# Minibinder design against an AAA family ATPase from Fusobacteriaceae

The target is an AAA family ATPase from Fusobacteriaceae, and the binder is a 93-residue minibinder.

Target sequence: MKIIFIAGIHGVGKTTFCKKYELKNVYTASELIKNYKIIDGKLTKNIFENQDILIEAISQIKEEKIYLDGHLCLLDFSGKIKELPLELYKKLNILEIILLISTPFKIQERLNKRDKTIYNVELLKKFQEKEIERAKYIAQELNIKLTILEN

Starting binder sequence: SNEVLKKMSDEDLIIILEIIMQDAGAGVDPEGAEFLRKVANAPSDPRVRELKLKLVSFASQGYTAFESFQKAKKEMGFPEEMDTDEVIKKAKQ

A model of the two together, with the target as the first chain:
């Protein structure tokens, strides 16, 4: 399985991007986690040690190439920016990272509309800066093509 | 409950929960998000871990953060009206 990883903070317009370019075989990390089922109750030792529920869910997909809509950083429940571990991406067979960015103001507007609340624009700016830094780091460490697109 | 979840670390459970809730829109349920923040920052303890497991299980079924917390309280035998700080305190007992 080969993965094109679509990165960018929430509110950057990843869903709009996927629809605009009519991408097929697009999966989101949360959907894969929520729909994961254990087949025959058998698990490998590795699935227990490495946050592997997402990786195991991806392994059950029959397509040769997918688009994975995911995150490189999360905004944790305390409002702190959390980096997801490099080991997660190392286990994925990522062919390319497509990082979407937008102005923090545009991101704020989308999130305020979606969530019916007001997000702090300086936090969103910092969050996107961390996502960009993380994308460059992961791409360099894993020798993956990185494309940054304004959305 | 999922046997895979029972084998995962506390940090991994919180990461999964953050992924699920962030994609669902944390601002849609700000009261529930506060509950999750307190649980995520609670000290390690087997009963607090049980609470985390139940939260992930309910969130995976599509319940909001608030709904997931209320359902987890009920299954663990806590009163519906008990506040988050007291639930965490009593979970460690």
């Amino acid at each position: 399985m080969k993965i094109i990883f679509i990165a960018g903070i929430h509110g950057v317009g990843k869903t709009t991007f996927c629809k605009k370019y009519e991408l097929k075989n697009v999966y989101t990390a949360s959907e894969l986690i929520k729909n994961y089922k254990i087949i025959d109750g058998k698990l490998t030792k590795n699935i227990f040690e490495n946050q592997d529920i997402l990786i195991e869910a991806i392994s059950q997909i029959k397509e040769e190439k997918i688009y994975l809509d995911g995150h490189l950083c999360l905004l944790d429940f305390s409002g702190k920016i959390k980096e997801l571990p490099l080991e997660l991406y190392k286990k994925l067979n990522i062919l390319e990272i497509i990082l979407l960015i937008s102005t923090p103001f545009k991101i704020q507007e989308r999130l305020n509309k979606r969530d019916k609340t007001i997000y702090n624009v300086e936090l969103l700016k910092k969050f996107q800066e961390k996502e960009i830094e993380r994308a460059k780091y992961i791409a360099q460490e894993l020798n993956i093509k990185l494309t940054i697109l304004e959305n | 409950s999922n046997e895979v979840l029972k084998k995962m670390s506390d940090e991994d459970l919180i990461i999964i929960l953050e992924i699920i809730m962030q994609d669902a829109g944390a601002g849609v349920d700000p009261e529930g998000a506060e509950f999750l923040r307190k649980v995520a920052n609670a000290p390690s303890d087997p009963r607090v871990r049980e609470l985390k497991l139940k939260l992930v299980s309910f969130a995976s079924q599509g319940y909001t953060a608030f709904e997931s917390f209320q359902k987890a309280k009920k299954e663990m035998g806590f009163p519906e009206e008990m506040d988050t700080d007291e639930v965490i305190k009593k979970a460690k007992q």

Every structure and every outcome described here is computed; no binding has been measured.

Step 1. The starting design is the first running best, and it takes three mutations: E18L, Q22N and G27E. In binder helix 2, E18 packs on target D76 and F77, forms a salt bridge with K82, and sits near the like charge of D76. Q22 hydrogen-bonds to H10 and to the backbone of L75. G27, in a loop, only grazes D115, T117 and Y119. Here's my read on the trio: probably a loss in affinity, so the running best stays. The model gives no reliable placement for the variant, so its new contacts can't be read. One likely contributor is G27E, which brings a negative charge close to D115.

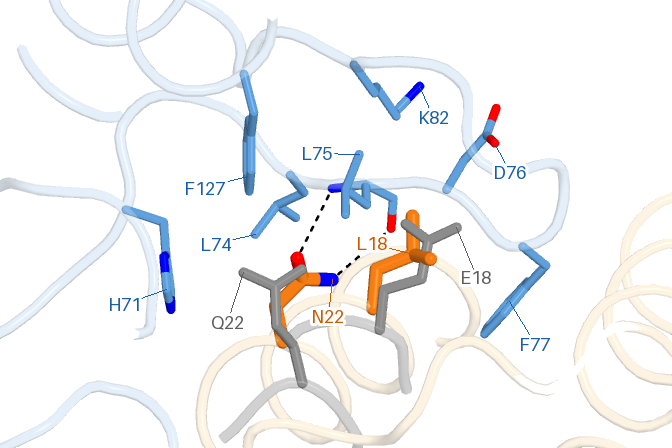
Close-up of E18L and Q22N, with the old side chains gray, the new ones orange, and target residues including H71, L75, D76, F77 and K82 blue. Each close-up shows one of several predicted models, with close polar atoms joined by dashes; the text follows the consensus of the predictions, so the two can differ.

Step 2. The next mutations, I19V and D23N, are also in helix 2. I19 packs on target A29, S30, I33 and L74. D23 hydrogen-bonds to S30, through both its side chain and its backbone, and to H71. Relative to the running best, I19V with D23N is predicted to weaken the association with the target, and neither is kept. Again the interface can't be modelled with confidence. A plausible factor is that N23 lacks the negative charge D23 holds near H71, though I19V changes at the same time.

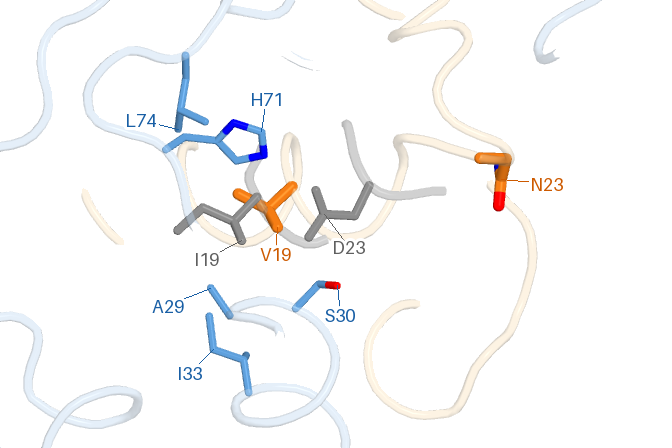
Close-up of I19V and D23N, laid onto the earlier design's pose, with target A29, S30, I33, H71 and L74.

Step 3. Now come D12S, E18M and A24S, all in helix 2. D12 only brushes target Q51, E18 has the contacts described in step 1, and A24 has no steady contact. In the presence of these three mutations, predicted binding to the target appears enhanced, and all three are carried forward. S12 hydrogen-bonds to E49 and packs on E49 and N50. M18 packs on D76, F77 and K82, while S24 lightly touches R114 and D115. Elsewhere, V4 and M8 gain contact with I53, while K7 loses F48. M18 probably helps by removing a negative charge beside D76, even at the cost of the salt bridge. L18 removed it too in step 1, but in different company.

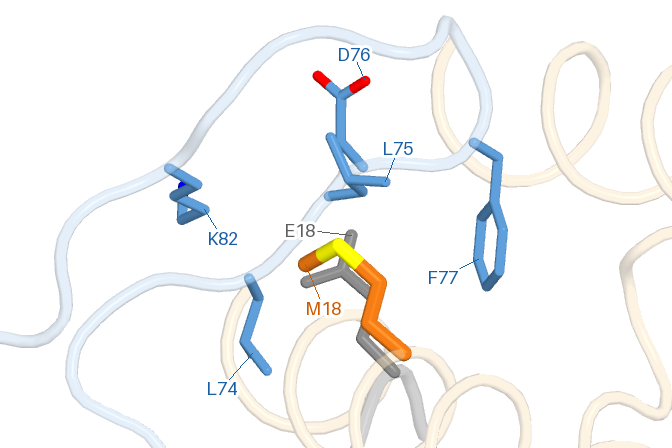
Close-up of E18M, with target L74, L75, D76, F77 and K82.

Step 4. The mutations are I15E in helix 2 and L53R in helix 4. I15 packs on target N50 and K82; L53 has no steady contact. With I15E and L53R, the overall complex seems more tightly bound, as far as the model can tell, and both are carried forward. Yet E15 only grazes N50 and L74, and R53 touches nothing steadily. S9 gains a backbone-to-backbone hydrogen bond with F48 and M18 now packs on L74, while E11 loses a salt bridge with K82. These contacts don't clearly explain the gain.

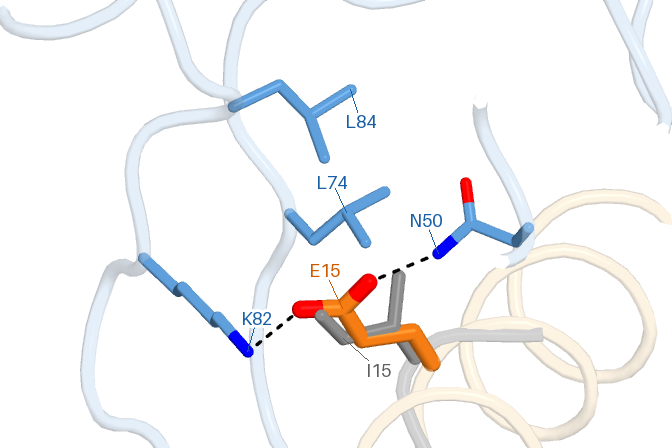
Close-up of I15E, with target N50, L74, K82 and L84.

Step 5. M18E, S24A and G32A are tried together. M18 packs on target L74, D76 and F77, S24 lies lightly against R114 and D115, and G32, in helix 3, has no steady contact. The binder bearing all three underperforms the running best by a wide margin in the predictions, so nothing is kept. No trustworthy pose emerges. The likeliest reason is that E18 restores a negative charge next to D76, where an uncharged side chain had been packing.

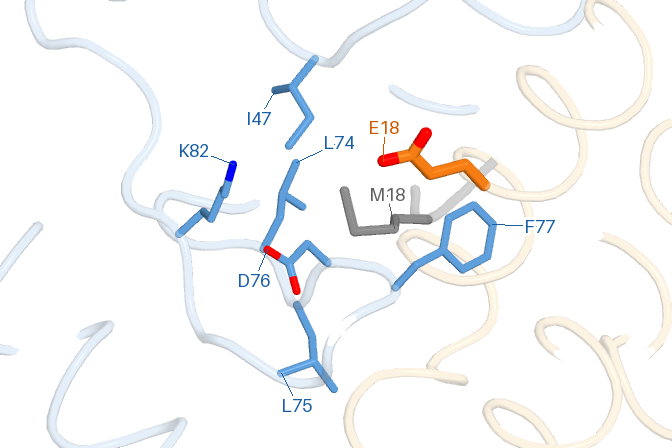
Close-up of M18E, with target I47, L74, L75, D76, F77 and K82.

Step 6. This set is E15A, L17V and M21A, all in helix 2. E15 grazes target N50 and L74, while L17 and M21 both pack on F77. Together, the mutations leave what is predicted to be a much weaker binder, and the running best is unchanged. The variant's contacts can't be resolved. Both L17V and M21A shrink a hydrophobic side chain facing F77, which may well cost packing, but the set doesn't show which mutation matters most.

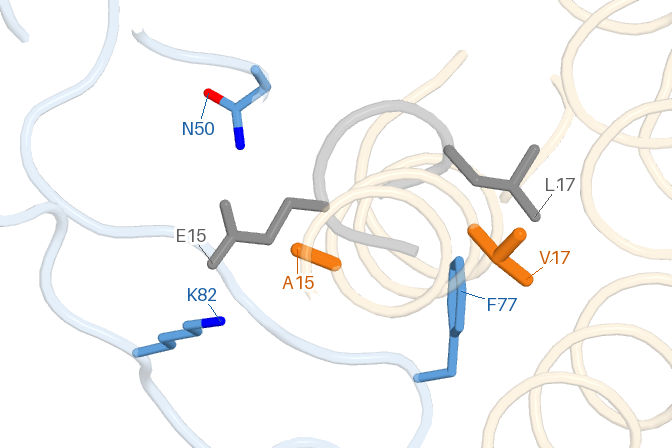
Close-up of E15A and L17V, laid onto the earlier design's pose, with target N50, F77 and K82.

Step 7. The mutations are S12Y, D23Y and A40V. S12 hydrogen-bonds to the backbone of target F48 and N50 and packs on E49. D23 hydrogen-bonds to S30 and H71, and its own backbone bonds to R114. A40, in helix 3, lightly touches F77. Here's my read on this set: probably a large loss in affinity, so it is dropped. The model can't settle on an interface. Y23 is a bulky aromatic without the charge of D23, which may be part of the problem.

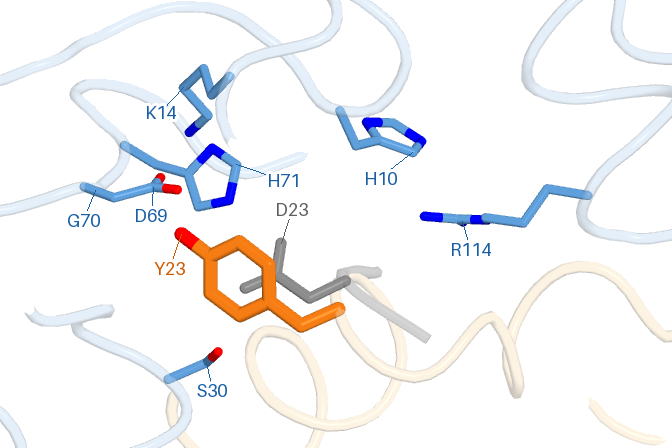
Close-up of D23Y, laid onto the earlier design's pose, with target residues including H10, S30, H71 and R114.

Step 8. Helix 2 takes I14P, E15M and L17M. I14 only touches target F77 lightly, E15 skims N50 and L74, and L17 packs on F77. Relative to the running best, the three mutations are predicted to weaken the association with the target severely, and none is carried forward. The new contacts remain unknown. Proline fits poorly within a helix, so I14P may disturb the helix that holds most of these contacts.

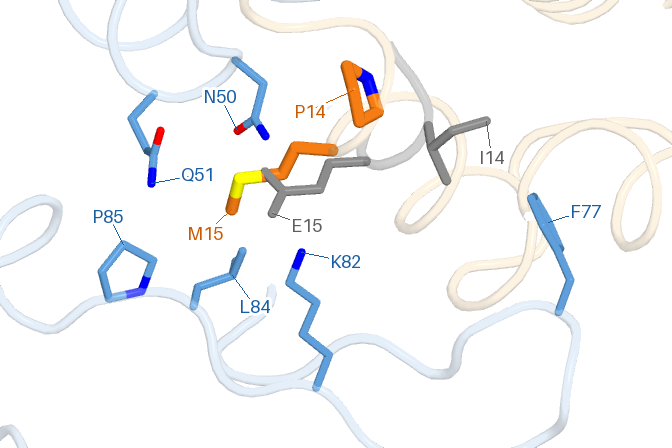
Close-up of I14P and E15M, laid onto the earlier design's pose, with target residues including N50, Q51, F77 and K82.

Step 9. The mutations are S9V, E15N and I16L. S9, in a loop, shares a backbone-to-backbone hydrogen bond with target F48. E15 lies loosely by N50 and L74, and I16 packs on I33 and N50. In the presence of S9V, E15N and I16L, predicted binding appears greatly diminished, and the running best stands. There is no dependable pose to inspect. I and L are alike in size and polarity, and V9 still has a backbone, so the old contacts don't explain so large a loss.

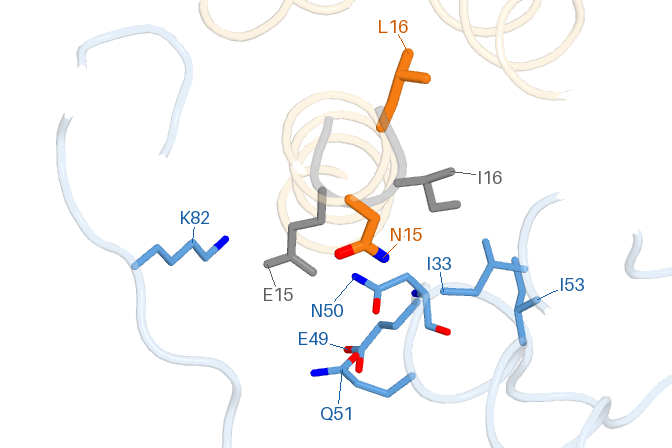
Close-up of E15N and I16L, laid onto the earlier design's pose, with target residues including I33, E49, N50 and I53.

Step 10. K7R, L17F and D23I come next. K7, in helix 1, packs on target F48; L17 packs on F77; D23 keeps its hydrogen bonds to S30 and H71. With these mutations, the overall complex seems far more loosely bound in the model, and they are set aside. The variant's interface can't be defined. I23 has a nonpolar side chain that can't replace the hydrogen bonds of D23, a probable part of the loss.

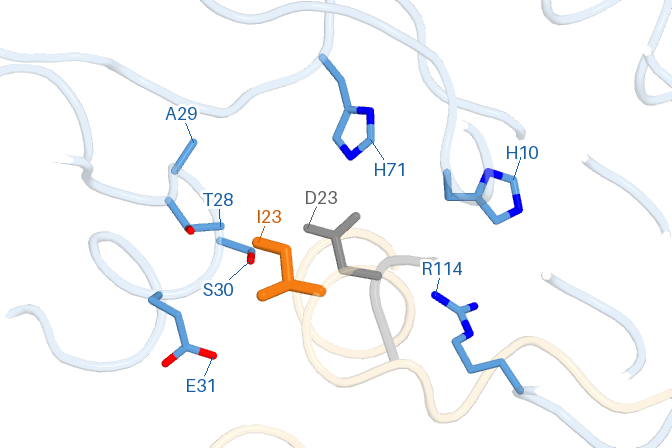
Close-up of D23I, laid onto the earlier design's pose, with target residues including H10, S30, H71 and R114.

Step 11. The set is D23R, S24Y and R37N. D23 bonds to target S30 and H71 as before, S24 sits lightly by R114 and D115, and R37, in helix 3, packs on F77 and S78. The binder bearing these mutations is predicted to underperform the running best heavily, so it is not adopted. Its contacts are too uncertain to describe. R23 swaps a negative charge for a positive one near R114, and that repulsion is a reasonable suspect.

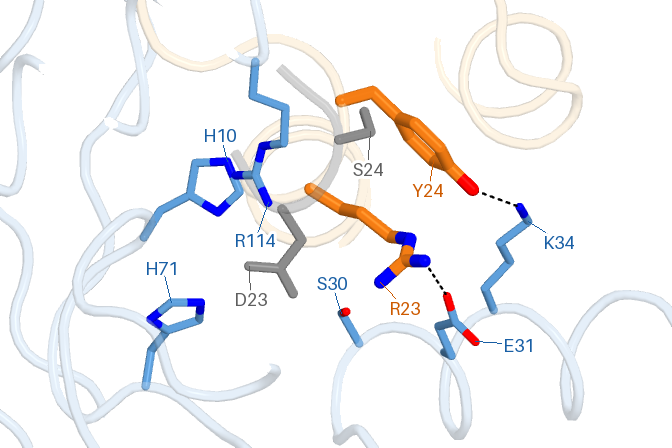
Close-up of D23R and S24Y, with target residues including H10, S30, H71 and R114.

Step 12. Only two mutations are made, I20L and D23A. I20 packs on target K34, and D23 holds S30 and H71. I20L with D23A leaves a much weaker binder, according to the predictions, and the running best stays put. No new contacts can be assigned with confidence. Since L20 stays hydrophobic and similar in size, D23A is the likelier culprit: alanine's side chain can't hydrogen-bond. The pair doesn't prove it.

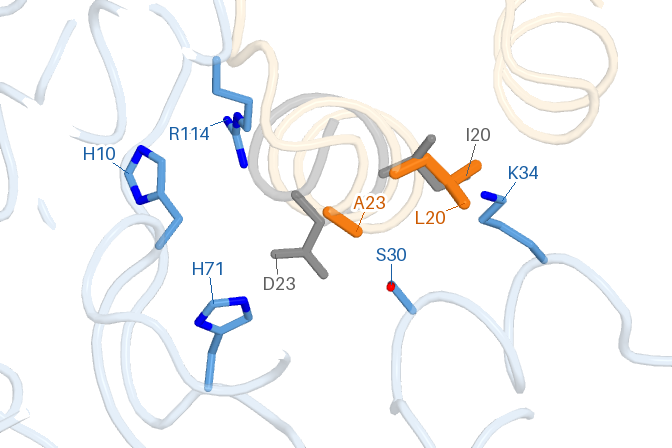
Close-up of I20L and D23A, laid onto the earlier design's pose, with target H10, S30, K34, H71 and R114.

Step 13. M18E returns, now with Q22R and L36P. M18 packs on target L74, D76 and F77. Q22 packs on H10 and F127 and hydrogen-bonds to the backbone of L75, while L36, in helix 3, packs on F77. Here's my read on the combination: probably a large loss in affinity, and nothing is kept. The model offers no firm interface. As in step 5, E18 would put like charges together at D76, though the other two mutations could also contribute.

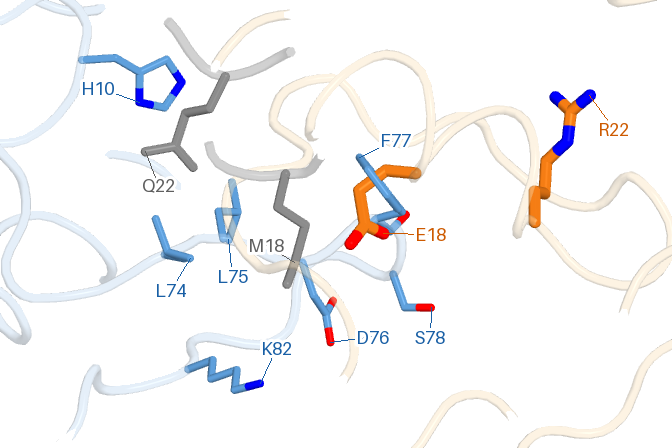
Close-up of M18E and Q22R, laid onto the earlier design's pose, with target residues including H10, L75, D76 and F77.

Step 14. The mutations are E15L, I16K and D23W. E15 brushes target N50 and L74, I16 packs on I33 and N50, and D23 bonds to S30 and H71. Relative to the running best, this set is predicted to weaken the association with the target by a large margin, and it is discarded. Where the new side chains settle is unclear. K16 places a charge where a hydrophobic side chain met I33, which probably hurts.

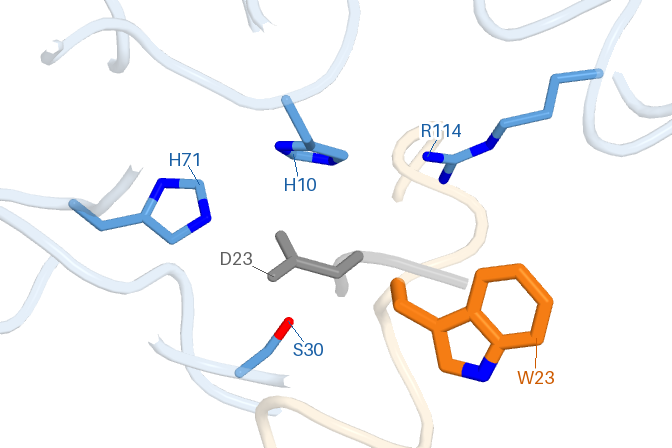
Close-up of D23W, laid onto the earlier design's pose, with target H10, S30, H71 and R114.

Step 15. The mutations are V4I in helix 1, G32T in helix 3 and P43M in a loop. V4 packs on target Y36, I38 and I53; G32 and P43 have no steady contacts. In the presence of all three, predicted binding to the target appears greatly enhanced, and all are carried forward. I4 packs on Y36, I38, L43, I47 and I53. T32 hydrogen-bonds to K34 and packs on it, while M43 touches nothing steadily. The pose also shifts: A26 gains a backbone hydrogen bond to D115, and D23 loses its backbone bond to R114. The larger hydrophobic side chain of I4 probably helps, but its share can't be separated.

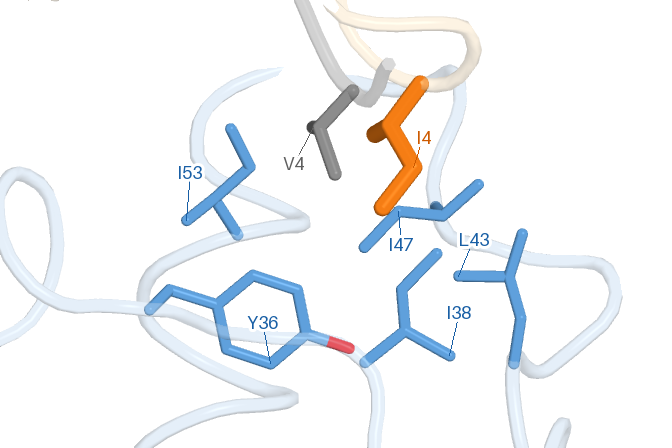
Close-up of V4I, with target Y36, I38, L43, I47 and I53.

The overall best is the design from step 15, predicted to be far better than the start. It carries V4I, D12S, I15E, E18M, A24S, G32T, P43M and L53R.

Final binder sequence: SNEILKKMSDESLIEILMIIMQDSGAGVDPETAEFLRKVANAMSDPRVRELKRKLVSFASQGYTAFESFQKAKKEMGFPEEMDTDEVIKKAKQ

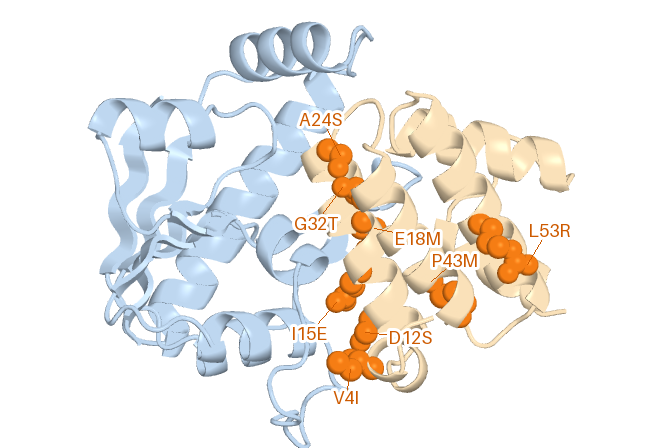
The whole final complex, with the target pale blue, the binder pale orange, and the side chains that differ from the start shown as orange spheres.

What this target wants, as far as the predictions go, is a mostly hydrophobic helix 2 with a few well-placed polar groups. Binder positions 16, 19 and 20 favor hydrophobic side chains facing I33, L74 and K34. Positions 17 and 21 favor L and M against F77, where F66 and F69 also pack. Position 4 suits a large aliphatic residue among Y36, I38, L43, I47 and I53.

Position 18 favors uncharged M; E there lost twice, beside D76. D23 deserves the most caution: all six replacements came in losing sets, though never alone. Q22 is also best kept, and T32 offers a useful polar contact with K34. E15 was kept without a clear reason. The predictions advise against adding negative charge near D76 or D115, positive charge at position 23, or smaller side chains against F77. Because most mutations came in groups, these are leads to test one at a time.